# Shaping a minibinder for an HxlR-type protein

Our target is a bacterial protein containing an HxlR-type helix-turn-helix domain. The site is a helical stretch near the end of the chain shown, together with the loop that follows it.

Here is the target: MAENKFSDEKTIARCVPMSRLQSVIGGKWKILILWYVAFYRVQRFGELMRRLDGITQSTLTKQLRELEQDGFLHREVYKEIPPKVEYSLTAFGESFIPVLQTMMEWSETWLCPEYQNPYQKNP

And here is our starting binder, 69 residues long: PKPPSAEKLKRNAKKYSEMSDELIEYFKERAKNTKSPKDKEIYLGIIETTKKLKKSSEEFYKEQIKLKE

The two are predicted to dock like this:
């Protein structure tokens, strides 16, 4: 009787939170894309290409499509010639911002070497 | 990776506490100005999540700094 909830085949598709997270933001680029859109207000494909050193056009296109499909990004197409396309976070995408900040904090503290920041110190 | 110095911990504790305060204020204004009740609820949730993470981070830095003193 107690094992039935663990062997239920329909609940095999139960949400494993970290596996789900990896499926929507995993890989080399998606966290960085979200970070640039969220904290630098980068909206254009070309600017993302310039900031994401080493990404190809075809890879960025795929990453943006997947982030849009998963509900993180909104893609707006303005009717002009040539068409203007802008990316922004959805409200759902913005709900991830506190997590992104915490990841940035941890990474700077534990992974980045100590350096003198001219904007915080005047040496 | 090399463990951070006490000086780095003190500096980062202040930096990220201030960033959290800025994020909270930003989403307070978004919640005040939005006409979407759904979006307002999300912005209030972002504020609550940011406050929780800020508190946990401050407690962690306090303990790590204490261990180096």
């Amino acid at each position: 009787m107690a094992e039935n909830k663990f062997s239920d085949e329909k609940t095999i598709a139960r949400c494993v939170p970290m596996s789900r997270l990896q499926s929507v933001i995993g890989g080399k680029w998606k966290i960085l894309i979200l970070w640039y859109v969220a904290f630098y207000r980068v909206q254009r494909f070309g600017e993302l290409m310039r900031r994401l050193d080493g990404i190809t056009q075809s890879t960025l296109t795929k990453q943006l499509r997947e982030l849009e499909q998963d509900g993180f990004l909104h893609r707006e197409v303005y009717k002009e010639i040539p068409p203007k396309v802008e990316y922004s976070l959805t409200a759902f995408g913005e709900s991830f911002i506190p997590v992104l900040q915490t990841m940035m904090e941890w990474s700077e503290t534990w992974l980045c070497p100590e350096y003198q920041n001219p904007y915080q110190k005047n040496p | 990776p090399k463990p951070p110095s006490a000086e780095k911990l003190k500096r980062n504790a202040k930096k990220y506490s201030e960033m959290s305060d800025e994020l909270i204020e930003y989403f307070k204004e978004r919640a005040k100005n939005t006409k979407s009740p759904k979006d307002k609820e999300i912005y209030l949730g972002i504020i609550e999540t940011t406050k929780k993470l800020k508190k946990s981070s401050e407690e962690f830095y306090k303990e790590q700094i204490k261990l180096k003193e």

Every effect we discuss is computed from predicted structures and their interfaces, and none is measured. Each trial changes the binder and is compared with the working design, the best one so far.

## Trial 1: K8E and I46W

Against the working design, K8E with I46W is predicted to give a poorer binder. K8, in the binder's first helix, hydrogen-bonds to the backbone of target E108, T109 and C112. I46, in the second, rests against target E94, S95 and P98. Glutamate cannot donate those bonds and tryptophan adds bulk, so either could be responsible. The variant cannot be placed reliably, and we drop it.

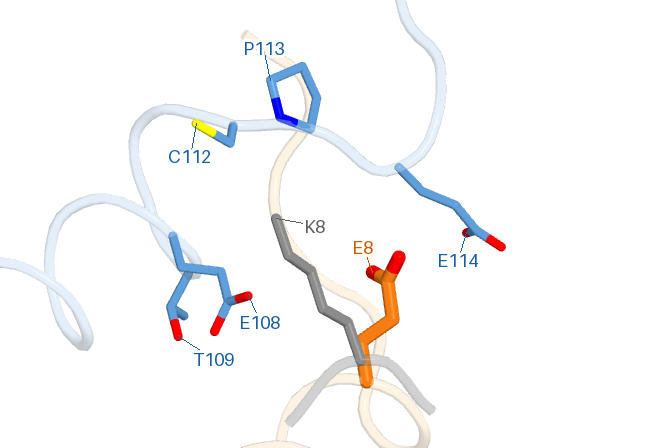
K8E beside target E108, T109, C112 and E114, with the old side chain gray, the new one orange and target residues blue. These views use one predicted model apiece and draw its polar contacts as dashes; the discussion ignores those that don't recur across predictions.

## Trial 2: P4Y and D39Y

For P4Y with D39Y, the predicted verdict is unfavorable. P4, in the binder's opening loop, nestles against target T109 and W110, while D39, in the second helix, grazes target A91. Large rings may crowd either spot, but the position of this variant is too uncertain to tell. We keep neither.

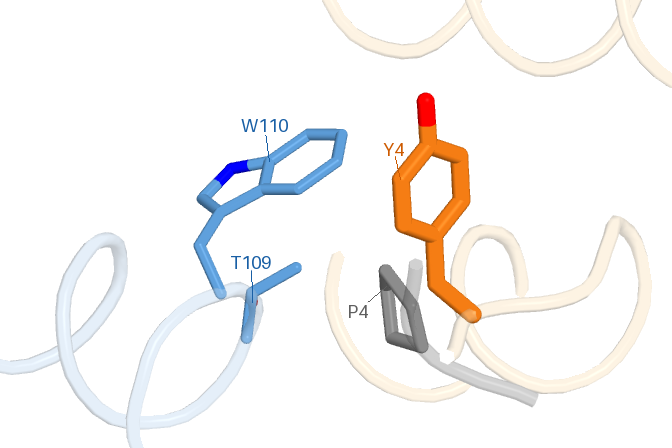
P4Y beside target T109 and W110.

## Trial 3: R11L and L23E

With R11L and L23E in place, the binder is expected to bind about as before. In the first helix, position 11 gives up a salt bridge to target E114, but also escapes the like charge of target K121. Position 23 trades packing against target I97 for glancing contacts. Gains and losses may cancel, and the working design stays.

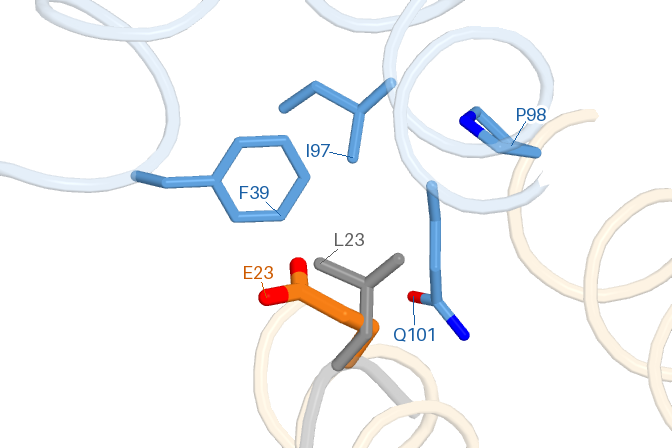
L23E among target F39, I97, P98 and Q101.

## Trial 4: N12D and F60L

N12D with F60L is predicted to leave us a poorer binder. N12, in the first helix, hydrogen-bonds to target T109, and F60, in the second, leans on target W110. Aspartate brings negative charge toward an acidic surface, and leucine removes an aromatic ring. With no dependable model of the complex, we cannot separate these effects. Both go.

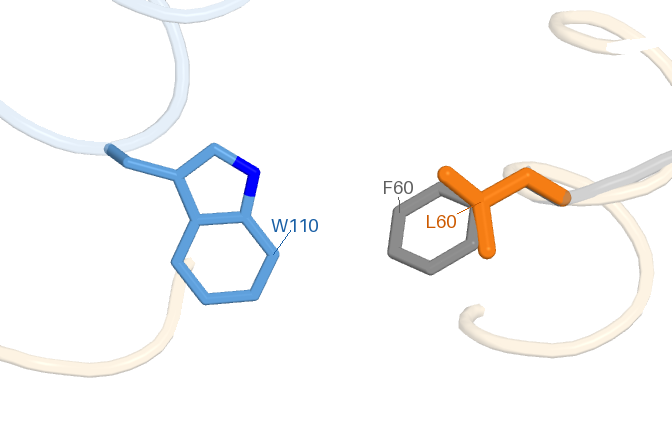
F60L near target W110, with the variant overlaid on the earlier design's pose.

## Trial 5: N12A and I42V

Looking at N12A with I42V, the computed verdict is unfavorable. Alanine cannot make the hydrogen bond to target T109, and valine shortens a second-helix side chain that meets target A91. Trimming both may leave too little contact, though the binder's placement is now uncertain. We discard the pair.

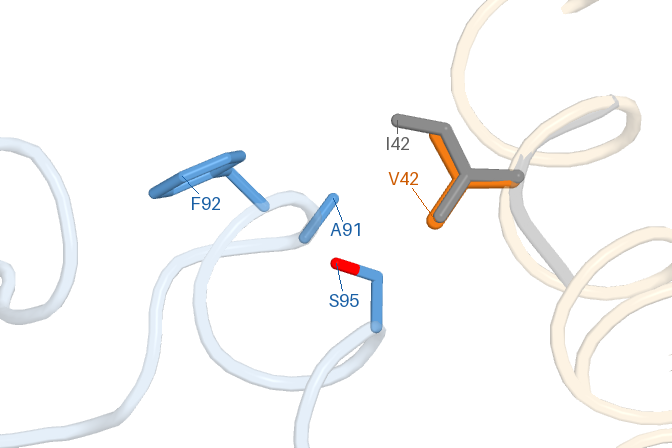
I42V near target A91, F92 and S95, with the variant overlaid on the earlier design's pose.

## Trial 6: F27M

With F27M, the binder is predicted to hold the target much as before. F27, in the first helix, lies against target E94 and I97, and methionine keeps only the E94 contact. A flexible hydrophobic chain apparently can stand in for the ring, but without a gain we retain F27.

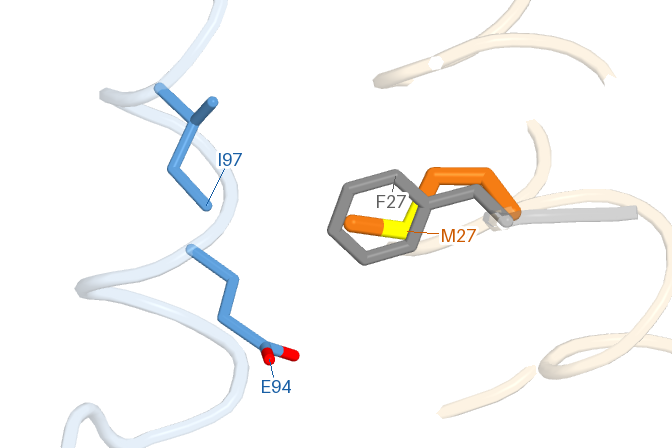
F27M beside target E94 and I97.

## Trial 7: D39E and Y61W

Against the working design, D39E with Y61W leaves predicted binding essentially unchanged. Position 39 loses its faint touch on target A91. In the second helix, W61 keeps tyrosine's hydrogen bond to target E105, loses the one to T109, and spreads over T109 and W110. Meanwhile, binder F60 loses contact with target W110. This looks like an even exchange, and we take neither replacement.

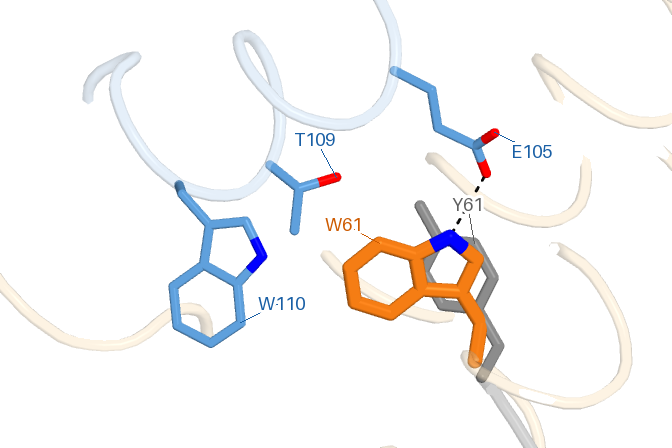
Y61W beside target E105, T109 and W110.

## Trial 8: K2N and F60Y

For K2N with F60Y, the predicted verdict is favorable. K2 had no lasting contact. N2 forms a backbone-to-backbone hydrogen bond with target W110, bonds to the backbone of L111 and rests against C112. Y60 turns packing against target W110 into a hydrogen bond, and binder S5 gains one to target E114. These polar links plausibly secure this end of the site, though we cannot divide the credit. Both replacements enter the working design.

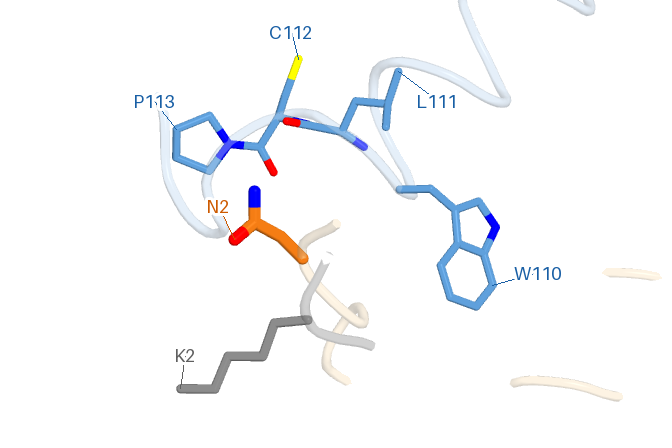
K2N beside target W110, L111, C112 and P113.

## Trial 9: I46K and L53Y

Given I46K and L53Y, the binder is predicted to bind far more loosely. Both original side chains reach from the second helix to target P98. A long lysine and a broad tyrosine may not fit against that compact ring, but no trustworthy arrangement emerges to show us. We keep neither.

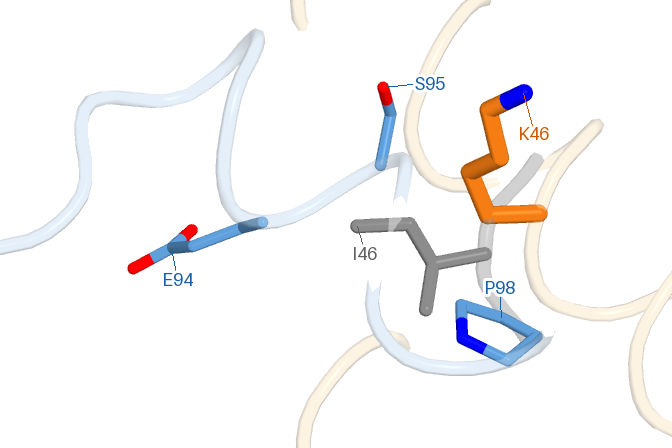
I46K beside target E94, S95 and P98.

## Trial 10: N2K and S57M

N2K with S57M is expected to make a poorer binder. Restoring lysine puts the new bonds to target W110 and L111 at risk, while methionine removes the second-helix hydroxyl that bonds to target E105. Either could matter, and the complex is no longer modelled with confidence. N2 and S57 stay.

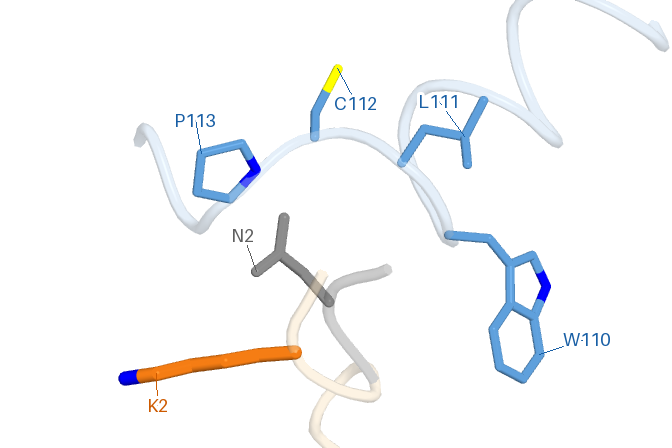
N2K beside target W110, L111, C112 and P113.

## Trial 11: P1F

Looking at P1F, the computed verdict is neutral. At the tip of the binder, proline only brushes target W110, whereas phenylalanine settles against it. Aromatic rings often pair well, but a contact at a chain end may be too mobile to add much. We leave the working design alone.

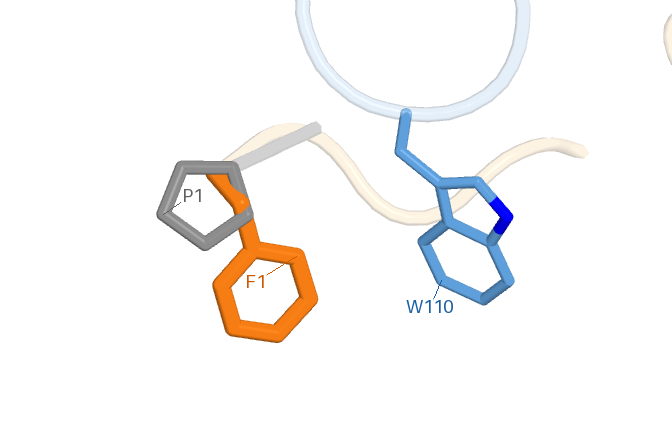
P1F beside target W110.

## Trial 12: K8V and Y16L

With K8V and Y16L, predicted binding becomes far weaker. Valine cannot reproduce the bonds from K8 to the target backbone. Y16, also in the first helix, covers target M104, E105 and E108 and hydrogen-bonds to E108, and leucine has neither its ring nor its hydroxyl. We may be removing anchors, though the variant has no reliable placement to confirm this. We reject both.

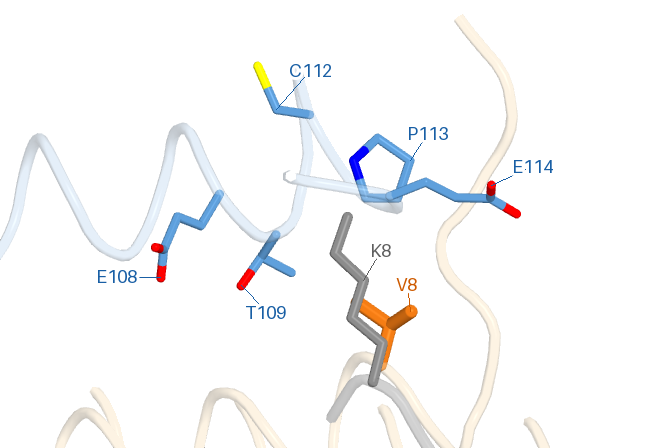
K8V beside target E108, T109, C112 and E114.

## Trial 13: I46R

Against the working design, I46R is predicted to give a far poorer binder. Here one replacement is enough to leave the docking uncertain. Arginine might seem a partner for target E94, but this position also faces target S95 and P98. Together with the tryptophan and lysine variants, the result suggests there is little room. Arginine is not kept.

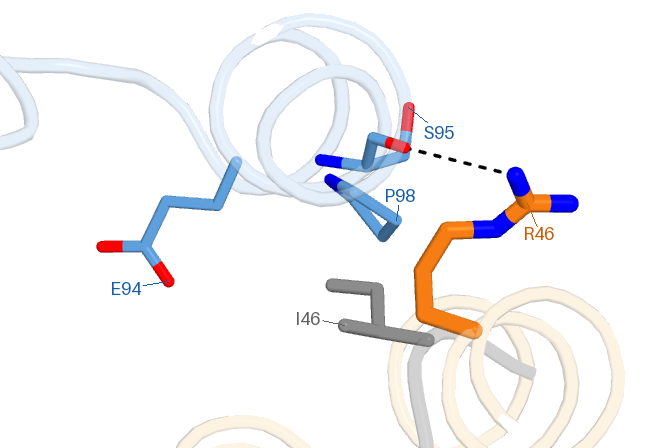
I46R beside target E94, S95 and P98.

## Trial 14: I46S

For I46S, the predicted verdict is strongly favorable. Serine only skims target S95 and P98, so its own contacts do not explain the gain. Look instead at the first helix: binder L23 now reaches target P98, and binder Y26 lies against target E94 and hydrogen-bonds to it. Binder M19 loses target M104, and binder Y61 its bond to target T109. We can infer that a small side chain lets the helices settle differently, and S46 joins the working design.

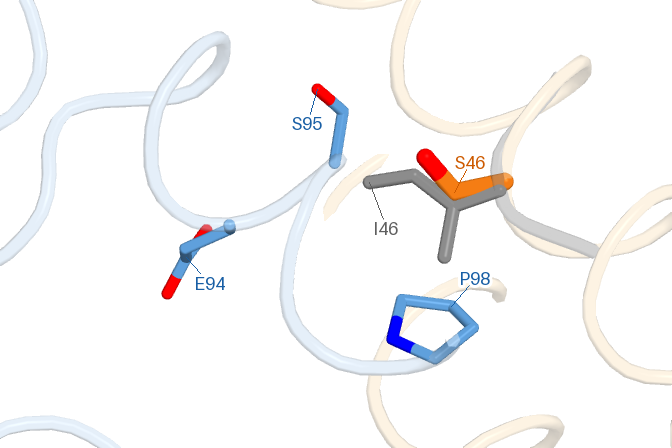
I46S beside target E94, S95 and P98.

## Trial 15: P1F and N12V

With P1F and N12V, the binder is predicted to grip more tightly. F1 again meets target W110. V12 exchanges the hydrogen bond to target T109 for packing against E108, which binder K15 now also leans on. Binder S5 adds a backbone bond to target E114, and binder Y61 switches its hydrogen bond from target E105 to T109.

P1F was neutral alone, which points toward valine, but that was before I46S, so the credit remains open. We carry both forward.

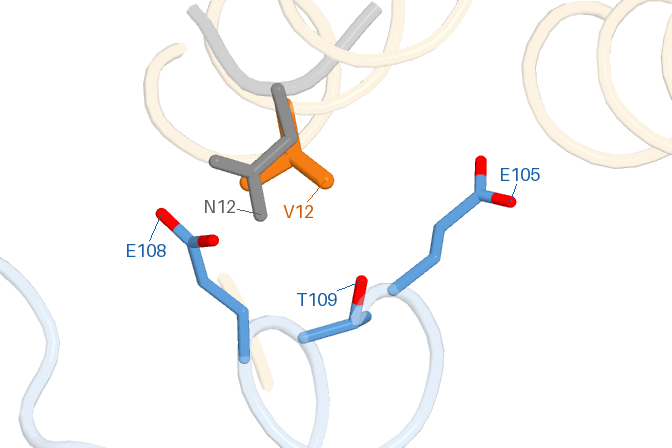
N12V beside target E105, E108 and T109.

## Trial 16: R30H and Y61F

R30H with Y61F is predicted to leave a poorer binder. In the first helix, the shorter histidine loses arginine's salt bridge to target E94. F61 still touches target E105 but lacks the hydroxyl that bonded to T109. Binder T50 gains contact with target P98, apparently too little to offset these polar losses. We retain R30 and Y61.

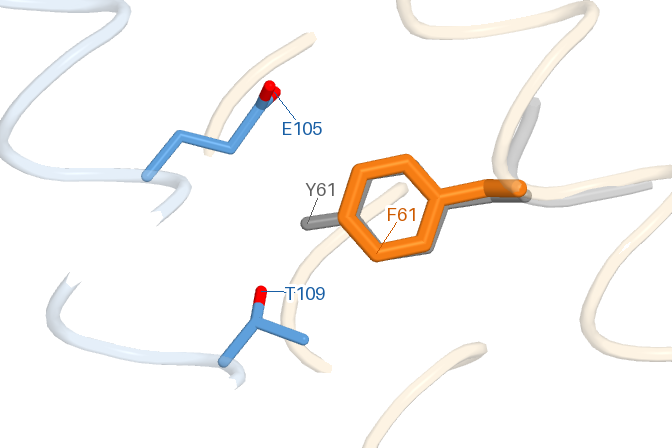
Y61F beside target E105 and T109.

## What this target wants

The best design comes from trial 15 and carries P1F, K2N, N12V, I46S and F60Y. Its interface is modelled with confidence, and its predicted binding is far better than at the start.

Here is its sequence: FNPPSAEKLKRVAKKYSEMSDELIEYFKERAKNTKSPKDKEIYLGSIETTKKLKKSSEEYYKEQIKLKE

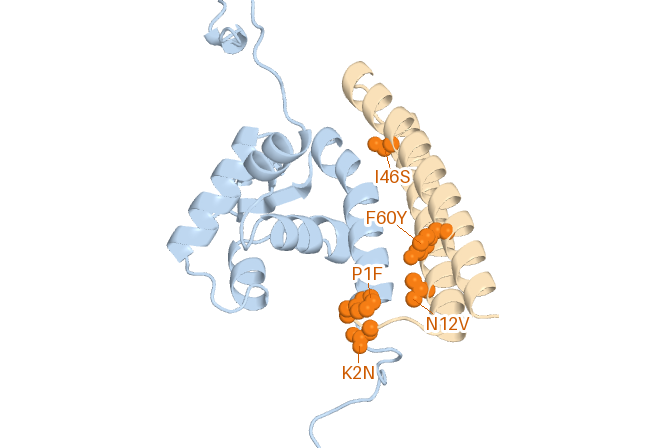
The final complex, with the target pale blue, the binder pale orange and side chains that differ from the start as orange spheres.

The clearest preference in the predictions is for a small side chain at binder position 46, opposite target S95 and P98. Serine is favored, while long or bulky residues are best avoided. Around it, hydrophobic L23, F27 and L53 cover target I97 and P98, with methionine tolerated at 27.

Along the target's acidic helix, the models favor polar partners: binder Y26 and R30 for E94, K15 and Y16 for E108, S57 for E105, and Y61 for T109. Nonpolar valine suits position 12, against target E108.

Toward the target's loop, the favored design uses binder N2 and K8 to hydrogen-bond to backbone, while F1, P4 and Y60 gather around target W110. Most of these preferences rest on paired replacements or modelled contacts, so they are less certain individually. Overall, the predictions favor preserving the hydrogen-bond donors at 8, 16, 57 and 61, and not crowding target P98.